Refining an antibody Fv against a phage tail assembly chaperone-like protein

The target is a phage tail assembly chaperone-like domain-containing protein: MIIEAILKLNPKAEVSVSGDDINTIVWENGTPPIPKEQILAIIPQVELDIALDNLRAKRNKLLADSDYIVLADSTITPAKKSEWMNYRTALRNLTQGLDTIEKVNNVAYPLKPSK

The starting binder is an antibody Fv: VH: DVQLQESGPSLVKPSQTLSLTCSVTGDSITSDFWSWIRKFPGNRLEYMGYVLDDGGAIYNPSLKSRISITRDTSKNQYYLDLNSVTTEDTATYYCANDTGEYWGQGTLVTVSA VL: DIVLTQSPATLSVTPGNSVSLSCRASQSVGNNLHWYQQKSHESPRLLIKYADSLESGIPSRFSGSGSGTDFTLSINSVETEDFGMYFCQQNGGSPTTFGGGTKLEIK

The predicted pose of the binder on its target:
């Protein structure tokens, strides 16, 4: 979390951190030090951003796993295709309104169509 | 094709842990999400939570730290543990897949001294 | 939590007649609303996904409609096998919730 917070404040920072301990930061290759107070202040937002990125990765895998069903050579009925399109729309909207880690951890996944 | 079967005790004492097993045949538990739902006396349904295809779990916040849903991929089973039960936890417990198409037959668990 | 209110609580109908069952959400769930049937001593059976998508193997006399907060399950020409409980479920908001159910019984 400490490195991720530093890189959010300075994306070009070169640093080493041991065990995610703010007291072990080494600023390398002339990287200007960032005050610990500034690093600690953004950690909650960085934690949320990481949790959302992880959720988006899982959501994107679910979308990719269902891509073939909605493409041109699928033999599914129009009604079944519509059900899959509803599922995929729900997946694309999955992270909407998730502004706390608790909400991300308790996200409601859409109901997957049966094949 | 796909079949789900609940197993476990039918009677649990207050303050103990309720532990149930769902055995899945006809599909791999790593290919789907798998849920626990319970039906209280009076026909009220509650969605308890589910285990994801990667082994993570999502819980109903109303059950907070009392609930754990886990799996054993080598046995093709997933589990419910509900801690510190009270008589209000008396219900029929169902396992189900994430499409909602397949449900176990349900198991009645009574919490009574 | 998103509360799903089903009405009526009990609906008496003569076989051959048609009925409509209501499910109202306390906030919008888009089309993420699903319908289940549960007969005595049986597990729930999925009827409809995404408000209006009929599940495979479900008779065409069942249909669904609605979006947002107001949803309807319709049964055209009720048969004796249709009596039992009907539940709506949403997963448009966290946590997933069920309605209180409508009992469909013979008049």
């Amino acid at each position: 979390m400490i490195i991720e917070a530093i890189l959010k404040l300075n994306p070009k920072a070169e640093v080493s951190v041991s065990g995610d301990d703010i007291n072990t930061i080494v600023w390398e290759n002339g990287t200007p030090p960032i005050p610990k107070e500034q690093i600690l202040a953004i950690i909650p937002q960085v934690e949320l951003d990481i949790a959302l990125d992880n959720l988006r990765a899982k959501r994107n895998k679910l979308l990719a796993d269902s891509d073939y069903i909605v493409l041109a050579d699928s033999t599914i009925t129009p009604a079944k295709k519509s059900e899959w399109m509803n599922y995929r729309t729900a997946l694309r909207n999955l992270t909407q309104g998730l502004d706390t880690i608790e909400k991300v951890n308790n996200v409601a996944y859409p109901l997957k169509p049966s094949k | 094709d796909v079949q789900l079967q609940e197993s476990g005790p039918s009677l649990v004492k207050p303050s103990q842990t309720l532990s149930l097993t769902c055995s899945v045949t006809g599909d791999s538990i790593t290919s789907d999400f798998w849920s626990w739902i319970r039906k209280f006396p009076g026909n009220r349904l509650e969605y308890m939570g589910y285990v994801l295809d990667d082994g993570g779990a999502i819980y109903n916040p109303s059950l907070k730290s009392r609930i754990s849903i886990t799996r054993d991929t080598s046995k093709n089973q997933y589990y419910l543990d509900l801690n510190s039960v009270t008589t209000e936890d008396t219900a029929t417990y169902y396992c189900a897949n994430d499409t909602g198409e397949y449900w176990g037959q349900g198991t009645l668990v009574t919490v009574s001294a | 939590d998103i509360v799903l209110t089903q009405s009526p609580a009990t609906l008496s109908v003569t076989p051959g007649n048609s009925v409509s069952l209501s499910c109202r959400a306390s906030q919008s769930v888009g089309n993420n609303l699903h319908w289940y049937q549960q007969k005595s001593h049986e597990s729930p059976r999925l009827l409809i996904k995404y408000a209006d998508s009929l599940e495979s193997g479900i008779p065409s006399r069942f249909s669904g409609s609605g979006s947002g907060t107001d949803f309807t399950l319709s049964i055209n020409s009720v048969e004796t096998e249709d009596f039992g409980m009907y539940f709506c479920q949403q997963n448009g908001g966290s946590p997933t919730t069920f309605g209180g159910g409508t009992k469909l019984e013979i008049k």

Binder residues carry H: (heavy) or L: (light), and target residues have no prefix. Numbering is sequential along each chain.

The site combines a loop running from Val107 to Ser114 with nearby helical residues, including Lys58, Glu83, Asn86, Tyr87 and Asn106. All structures and outcomes here are computed, and none has been checked experimentally. Each variant is compared with the parent sequence, meaning the best design so far.

Is H:D98Q predicted to make a better binder? Yes, it is predicted better and becomes the parent sequence. In CDR-H3, H:Asp98 rests against Lys112, whereas glutamine hydrogen-bonds to the Tyr109 backbone and contacts Leu111. H:Thr99 and L:Asn91 also reach Leu111. A longer, neutral side chain plausibly suits this mix of exposed backbone and hydrophobic surface.

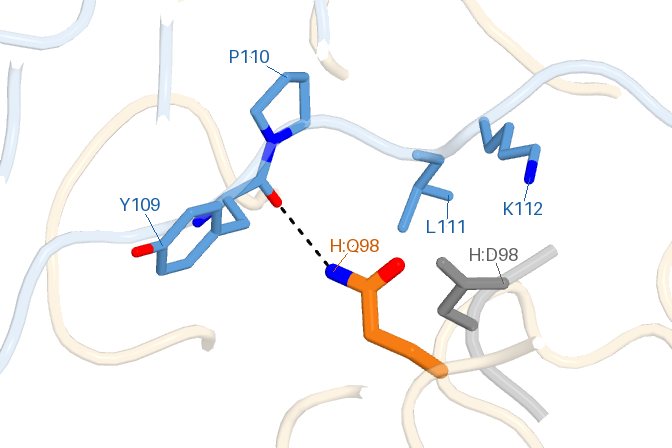
H:D98Q beside Tyr109, Leu111 and Lys112, with the old side chain gray, the new one orange and target residues blue. Here and below, any dashes link polar atoms that lie close in one sampled model; the text goes by what most predictions agree on, which may be fewer bonds.

What would you expect from L:S94L? Expect weaker binding. In CDR-L3, L:Ser94 hydrogen-bonds to the Asn106 backbone and touches Val107. Leucine spreads over Lys103, Asn106, Val107 and Ala108 but loses that bond, and H:Tyr50 loses its bond to the Val107 backbone. The extra packing apparently fails to compensate.

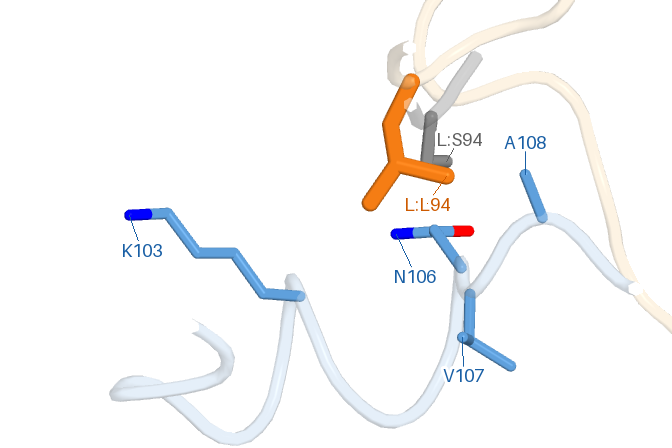
L:S94L with Lys103, Asn106, Val107 and Ala108.

Up, down or flat: how does H:I58R/L:N31G/L:S94N affect predicted binding? Down. In CDR-H2, H:Arg58 keeps isoleucine's contacts with Asn106 and Tyr109 and adds hydrogen bonds to the Asn105 and Val107 backbones, while H:Tyr50 loses its Val107 bond. In CDR-L1, L:Gly31 gives up the bond to Asn86. L:Asn94 still bonds to Asn106 but leaves Val107. No single mutation can be assigned the decline.

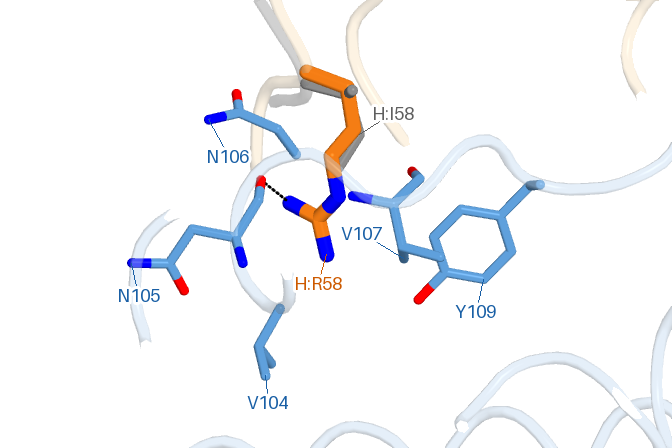
H:I58R with Asn105, Asn106, Val107 and Tyr109.

In your view, does H:I58L alone help the binder stick? No, modelled binding worsens. Leucine retains the contacts with Asn106 and Tyr109 and adds Val107, so its own contacts do not explain the result. Elsewhere the heavy chain gains contacts while L:Asn31 and L:Tyr50 leave Asn86, which may mean that the altered branching shifts the overall fit.

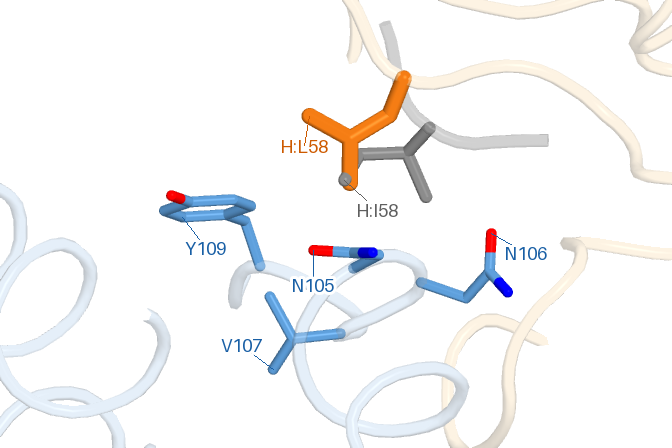
H:I58L with Asn106, Val107 and Tyr109.

How would binding shift with H:D27Y/L:H34M/L:S94Q? It would likely weaken. Position H:27 in CDR-H1 makes no lasting contact either way, and L:Met34 in CDR-L1 meets Leu111 as histidine does. L:Gln94 touches Asn106 without serine's backbone bond, and the H:Tyr50 bond to Val107 disappears. This resembles L:S94L, although the mutations' effects cannot be separated.

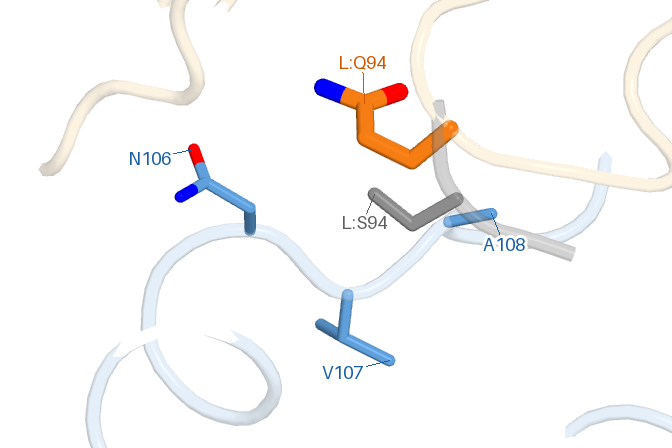
L:S94Q with Asn106, Val107 and Ala108.

Is the L:N31V variant predicted to be the better binder? Yes, it is predicted better, and the mutation joins H:D98Q in the parent sequence. The hydrogen bond from L:Asn31 to Asn86 gives way to valine packing against the same residue, while L:Ser94 loses touch with Val107. A surface hydrogen bond competes with water, so a compact nonpolar contact may be worth more here.

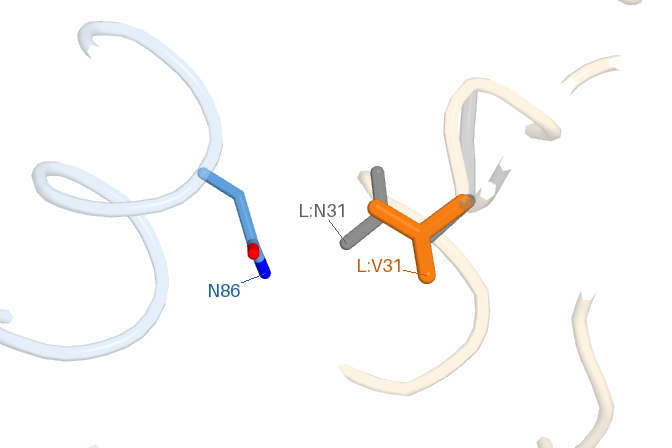
L:N31V beside Asn86.

What would you expect if H:F33W were applied? Expect roughly unchanged binding, so the parent sequence stays. In CDR-H1, H:Phe33 lies against Tyr109, and the larger tryptophan also reaches Leu62. However, H:Asp54 loses its salt bridge to Lys58, and the gains and loss may cancel.

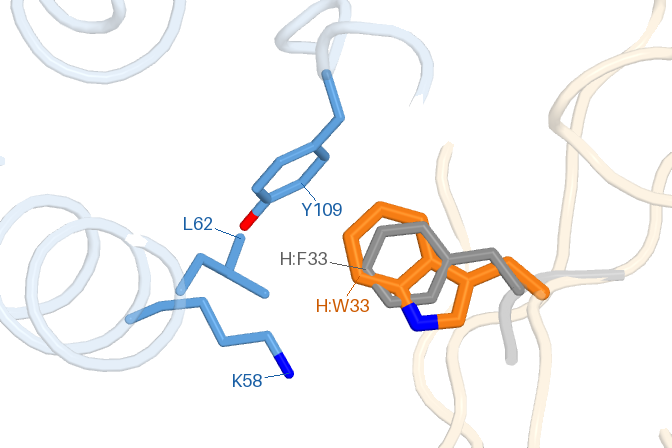
H:F33W with Lys58, Leu62 and Tyr109.

Up, down or flat: where does H:E101D take computed binding? Flat, and it is not kept. H:Glu101 in CDR-H3 contacts Ser114, which the shorter aspartate only grazes. The charge is preserved, and this contact at the end of the target chain seems to matter little.

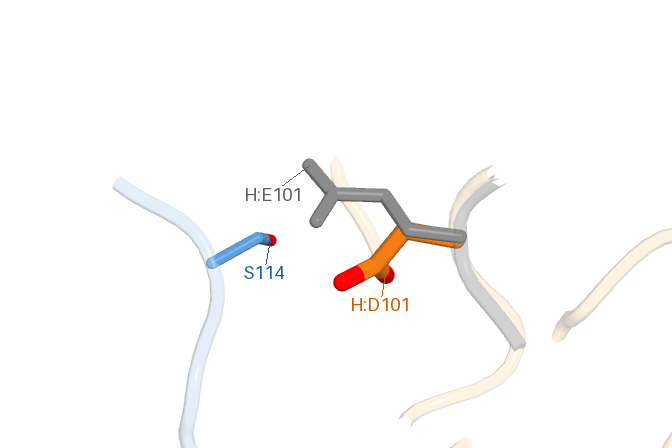
H:E101D beside Ser114.

Would you say L:Y50R makes the binder hold more tightly? No, predicted binding is worse. In CDR-L2, L:Tyr50 nestles against Glu83, Asn86, Tyr87 and Leu111 and hydrogen-bonds to the Leu111 backbone. Arginine merely brushes Asn86, and the neighboring salt bridge from L:Lys49 to Glu83 is lost. Even with an acid nearby, positive charge appears a poor substitute for a ring spanning helix and loop.

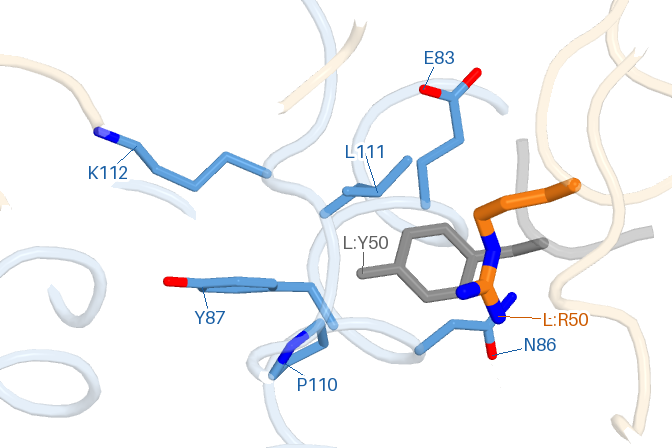
L:Y50R with Glu83, Asn86, Tyr87 and Leu111.

How would binding change if the binder took on L:K49Y? It would likely weaken sharply. The framework residue L:Lys49 forms a salt bridge with Glu83, lies along Leu111 and bonds to the Lys112 backbone. Tyrosine touches and hydrogen-bonds to Glu83 alone. Lysine's charge and flexible reach probably let it engage helix and loop together.

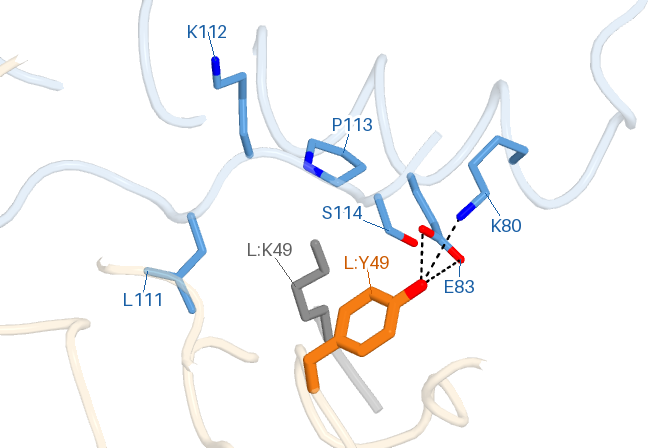
L:K49Y with Glu83, Leu111 and Lys112.

Is L:Y50V predicted to improve on the parent sequence? No, it is predicted worse. Valine maintains none of tyrosine's contacts with Glu83, Asn86, Tyr87 or Leu111, and the L:Lys49 salt bridge again disappears. Since both arginine and valine fall short, this position seems to favor tyrosine's broad ring and hydrogen bonding.

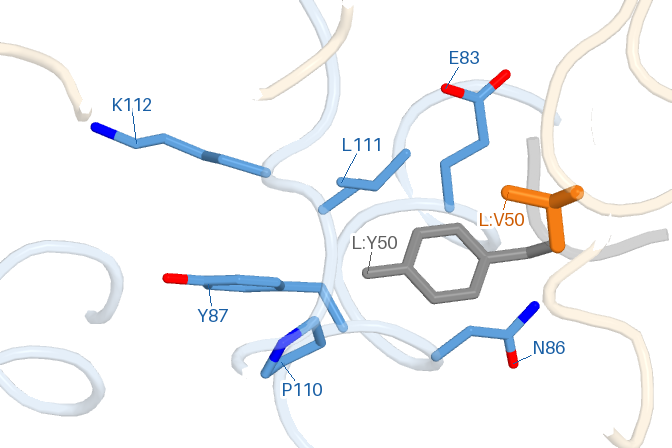
L:Y50V with Glu83, Asn86, Tyr87 and Leu111.

What would you expect of L:N91L? Expect much weaker binding. In CDR-L3, L:Asn91 hydrogen-bonds to the Tyr109 backbone and touches Leu111. With leucine, the binder cannot be placed reliably on the target, so its new contacts are unknown. Leucine is similar in size but nonpolar, suggesting that the amide's hydrogen bond is an important anchor.

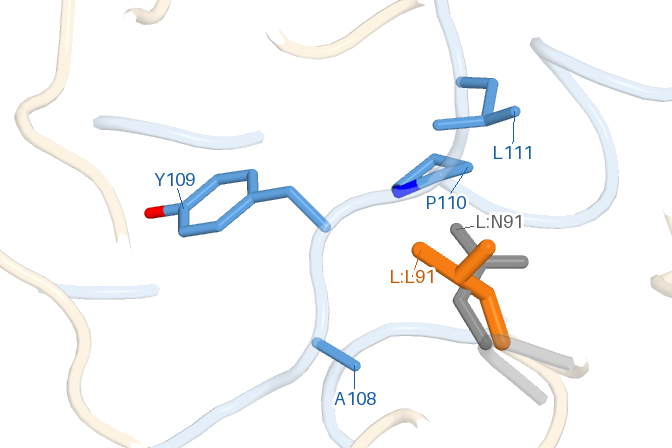
L:N91L with Tyr109, Pro110 and Leu111.

Up, down or flat: what does L:V31D do to predicted binding? Down. Aspartate loses valine's packing against Asn86 and finds no stable partner, while L:Lys49 loses its Glu83 salt bridge and Leu111 contact. A carboxylate is costly to remove from water and may be unwelcome near the helix bearing Glu83.

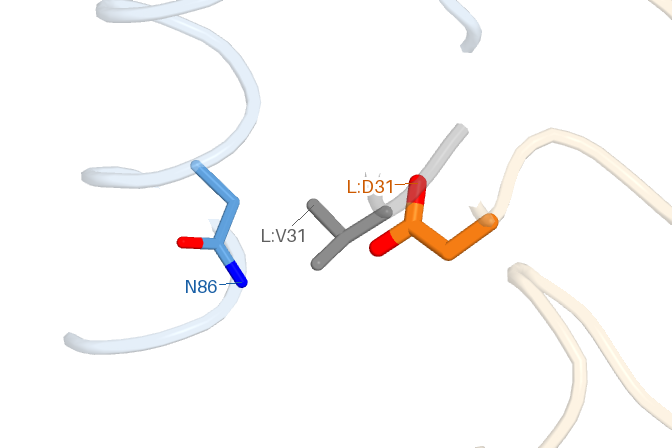
L:V31D beside Asn86.

Do you think H:Y59E improves the binder's grip? No, modelled binding stays about where it is, and the parent sequence stands. Both tyrosine and glutamate only skim Asn106 from this CDR-H2 position, which is probably too peripheral for the change to matter.

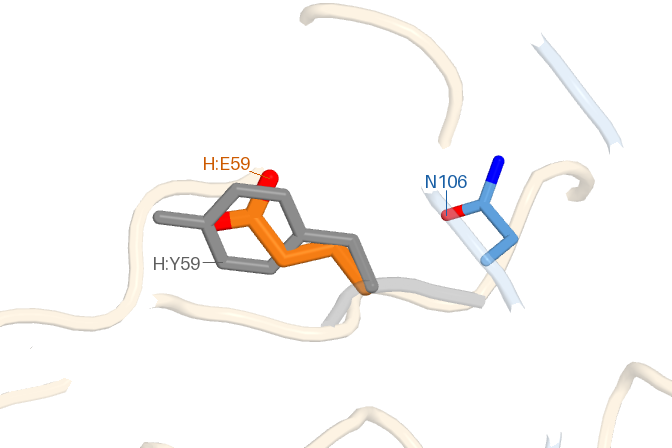
H:Y59E beside Asn106.

How would binding respond to H:F33W/H:T99S/L:T96L? It would probably strengthen, and all three mutations are kept. H:Trp33 adds Leu62 and Lys112 to phenylalanine's Tyr109 contact. In CDR-H3, H:Ser99 retains Lys112 but releases Leu111. In CDR-L3, L:Leu96 meets Ala108, where threonine has no lasting contact. Meanwhile, H:Gln98 moves its backbone bonding from Tyr109 to Pro110 and Lys112. Because H:F33W alone is predicted neutral, the gain presumably involves one or both other mutations, perhaps in concert with tryptophan.

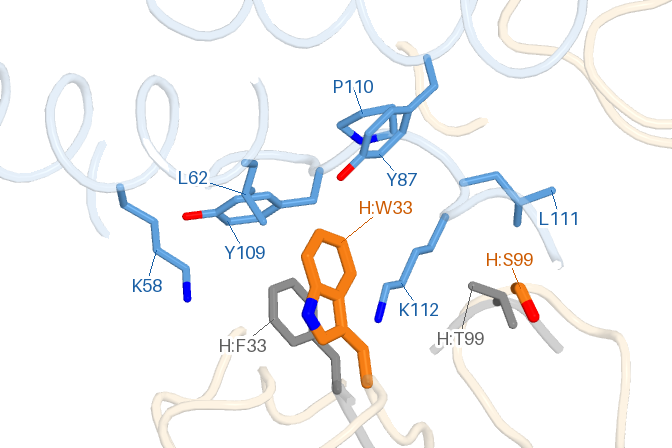
H:F33W and H:T99S with Leu62, Tyr109, Leu111 and Lys112.

The best design overall carries H:F33W/H:D98Q/H:T99S/L:N31V/L:T96L. It has a confidently modelled interface and is predicted to bind far better than the starting Fv.

Its sequence is: VH: DVQLQESGPSLVKPSQTLSLTCSVTGDSITSDWWSWIRKFPGNRLEYMGYVLDDGGAIYNPSLKSRISITRDTSKNQYYLDLNSVTTEDTATYYCANQSGEYWGQGTLVTVSA VL: DIVLTQSPATLSVTPGNSVSLSCRASQSVGVNLHWYQQKSHESPRLLIKYADSLESGIPSRFSGSGSGTDFTLSINSVETEDFGMYFCQQNGGSPLTFGGGTKLEIK

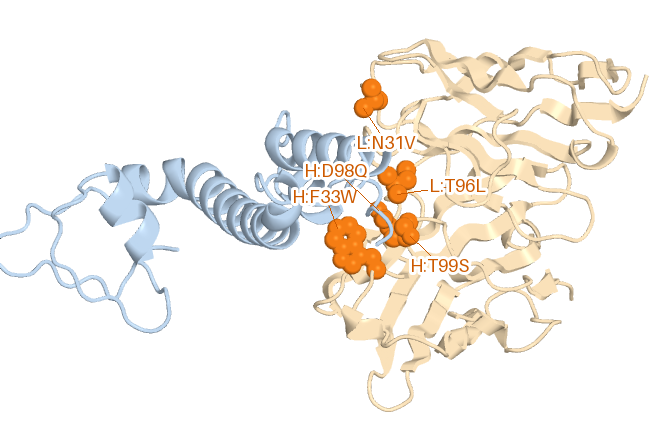
The final complex, with the target pale blue, the binder pale orange and the mutated side chains as orange spheres.

The predictions favor a binder that hydrogen-bonds along the target backbone from Asn106 to Lys112, using neutral polar side chains: L:Asn91, H:Gln98, L:Ser94 and H:Tyr50. They also favor joining that loop to the neighboring helix through a positive, flexible L:Lys49 and an aromatic L:Tyr50. Around these anchors, the preferred design packs L:Val31 against Asn86 and H:Ile58 against Asn106 and Tyr109, and pairs H:Asp54 with Lys58. H:Trp33, H:Ser99 and L:Leu96 are supported only as a set.

The predictions argue most strongly against leucine at L:91 and tyrosine at L:49. They also disfavor arginine or valine at L:50, aspartate at L:31, and leucine at L:94 or H:58. Extra packing appears most useful when the backbone hydrogen bonding and the Glu83 salt bridge largely survive.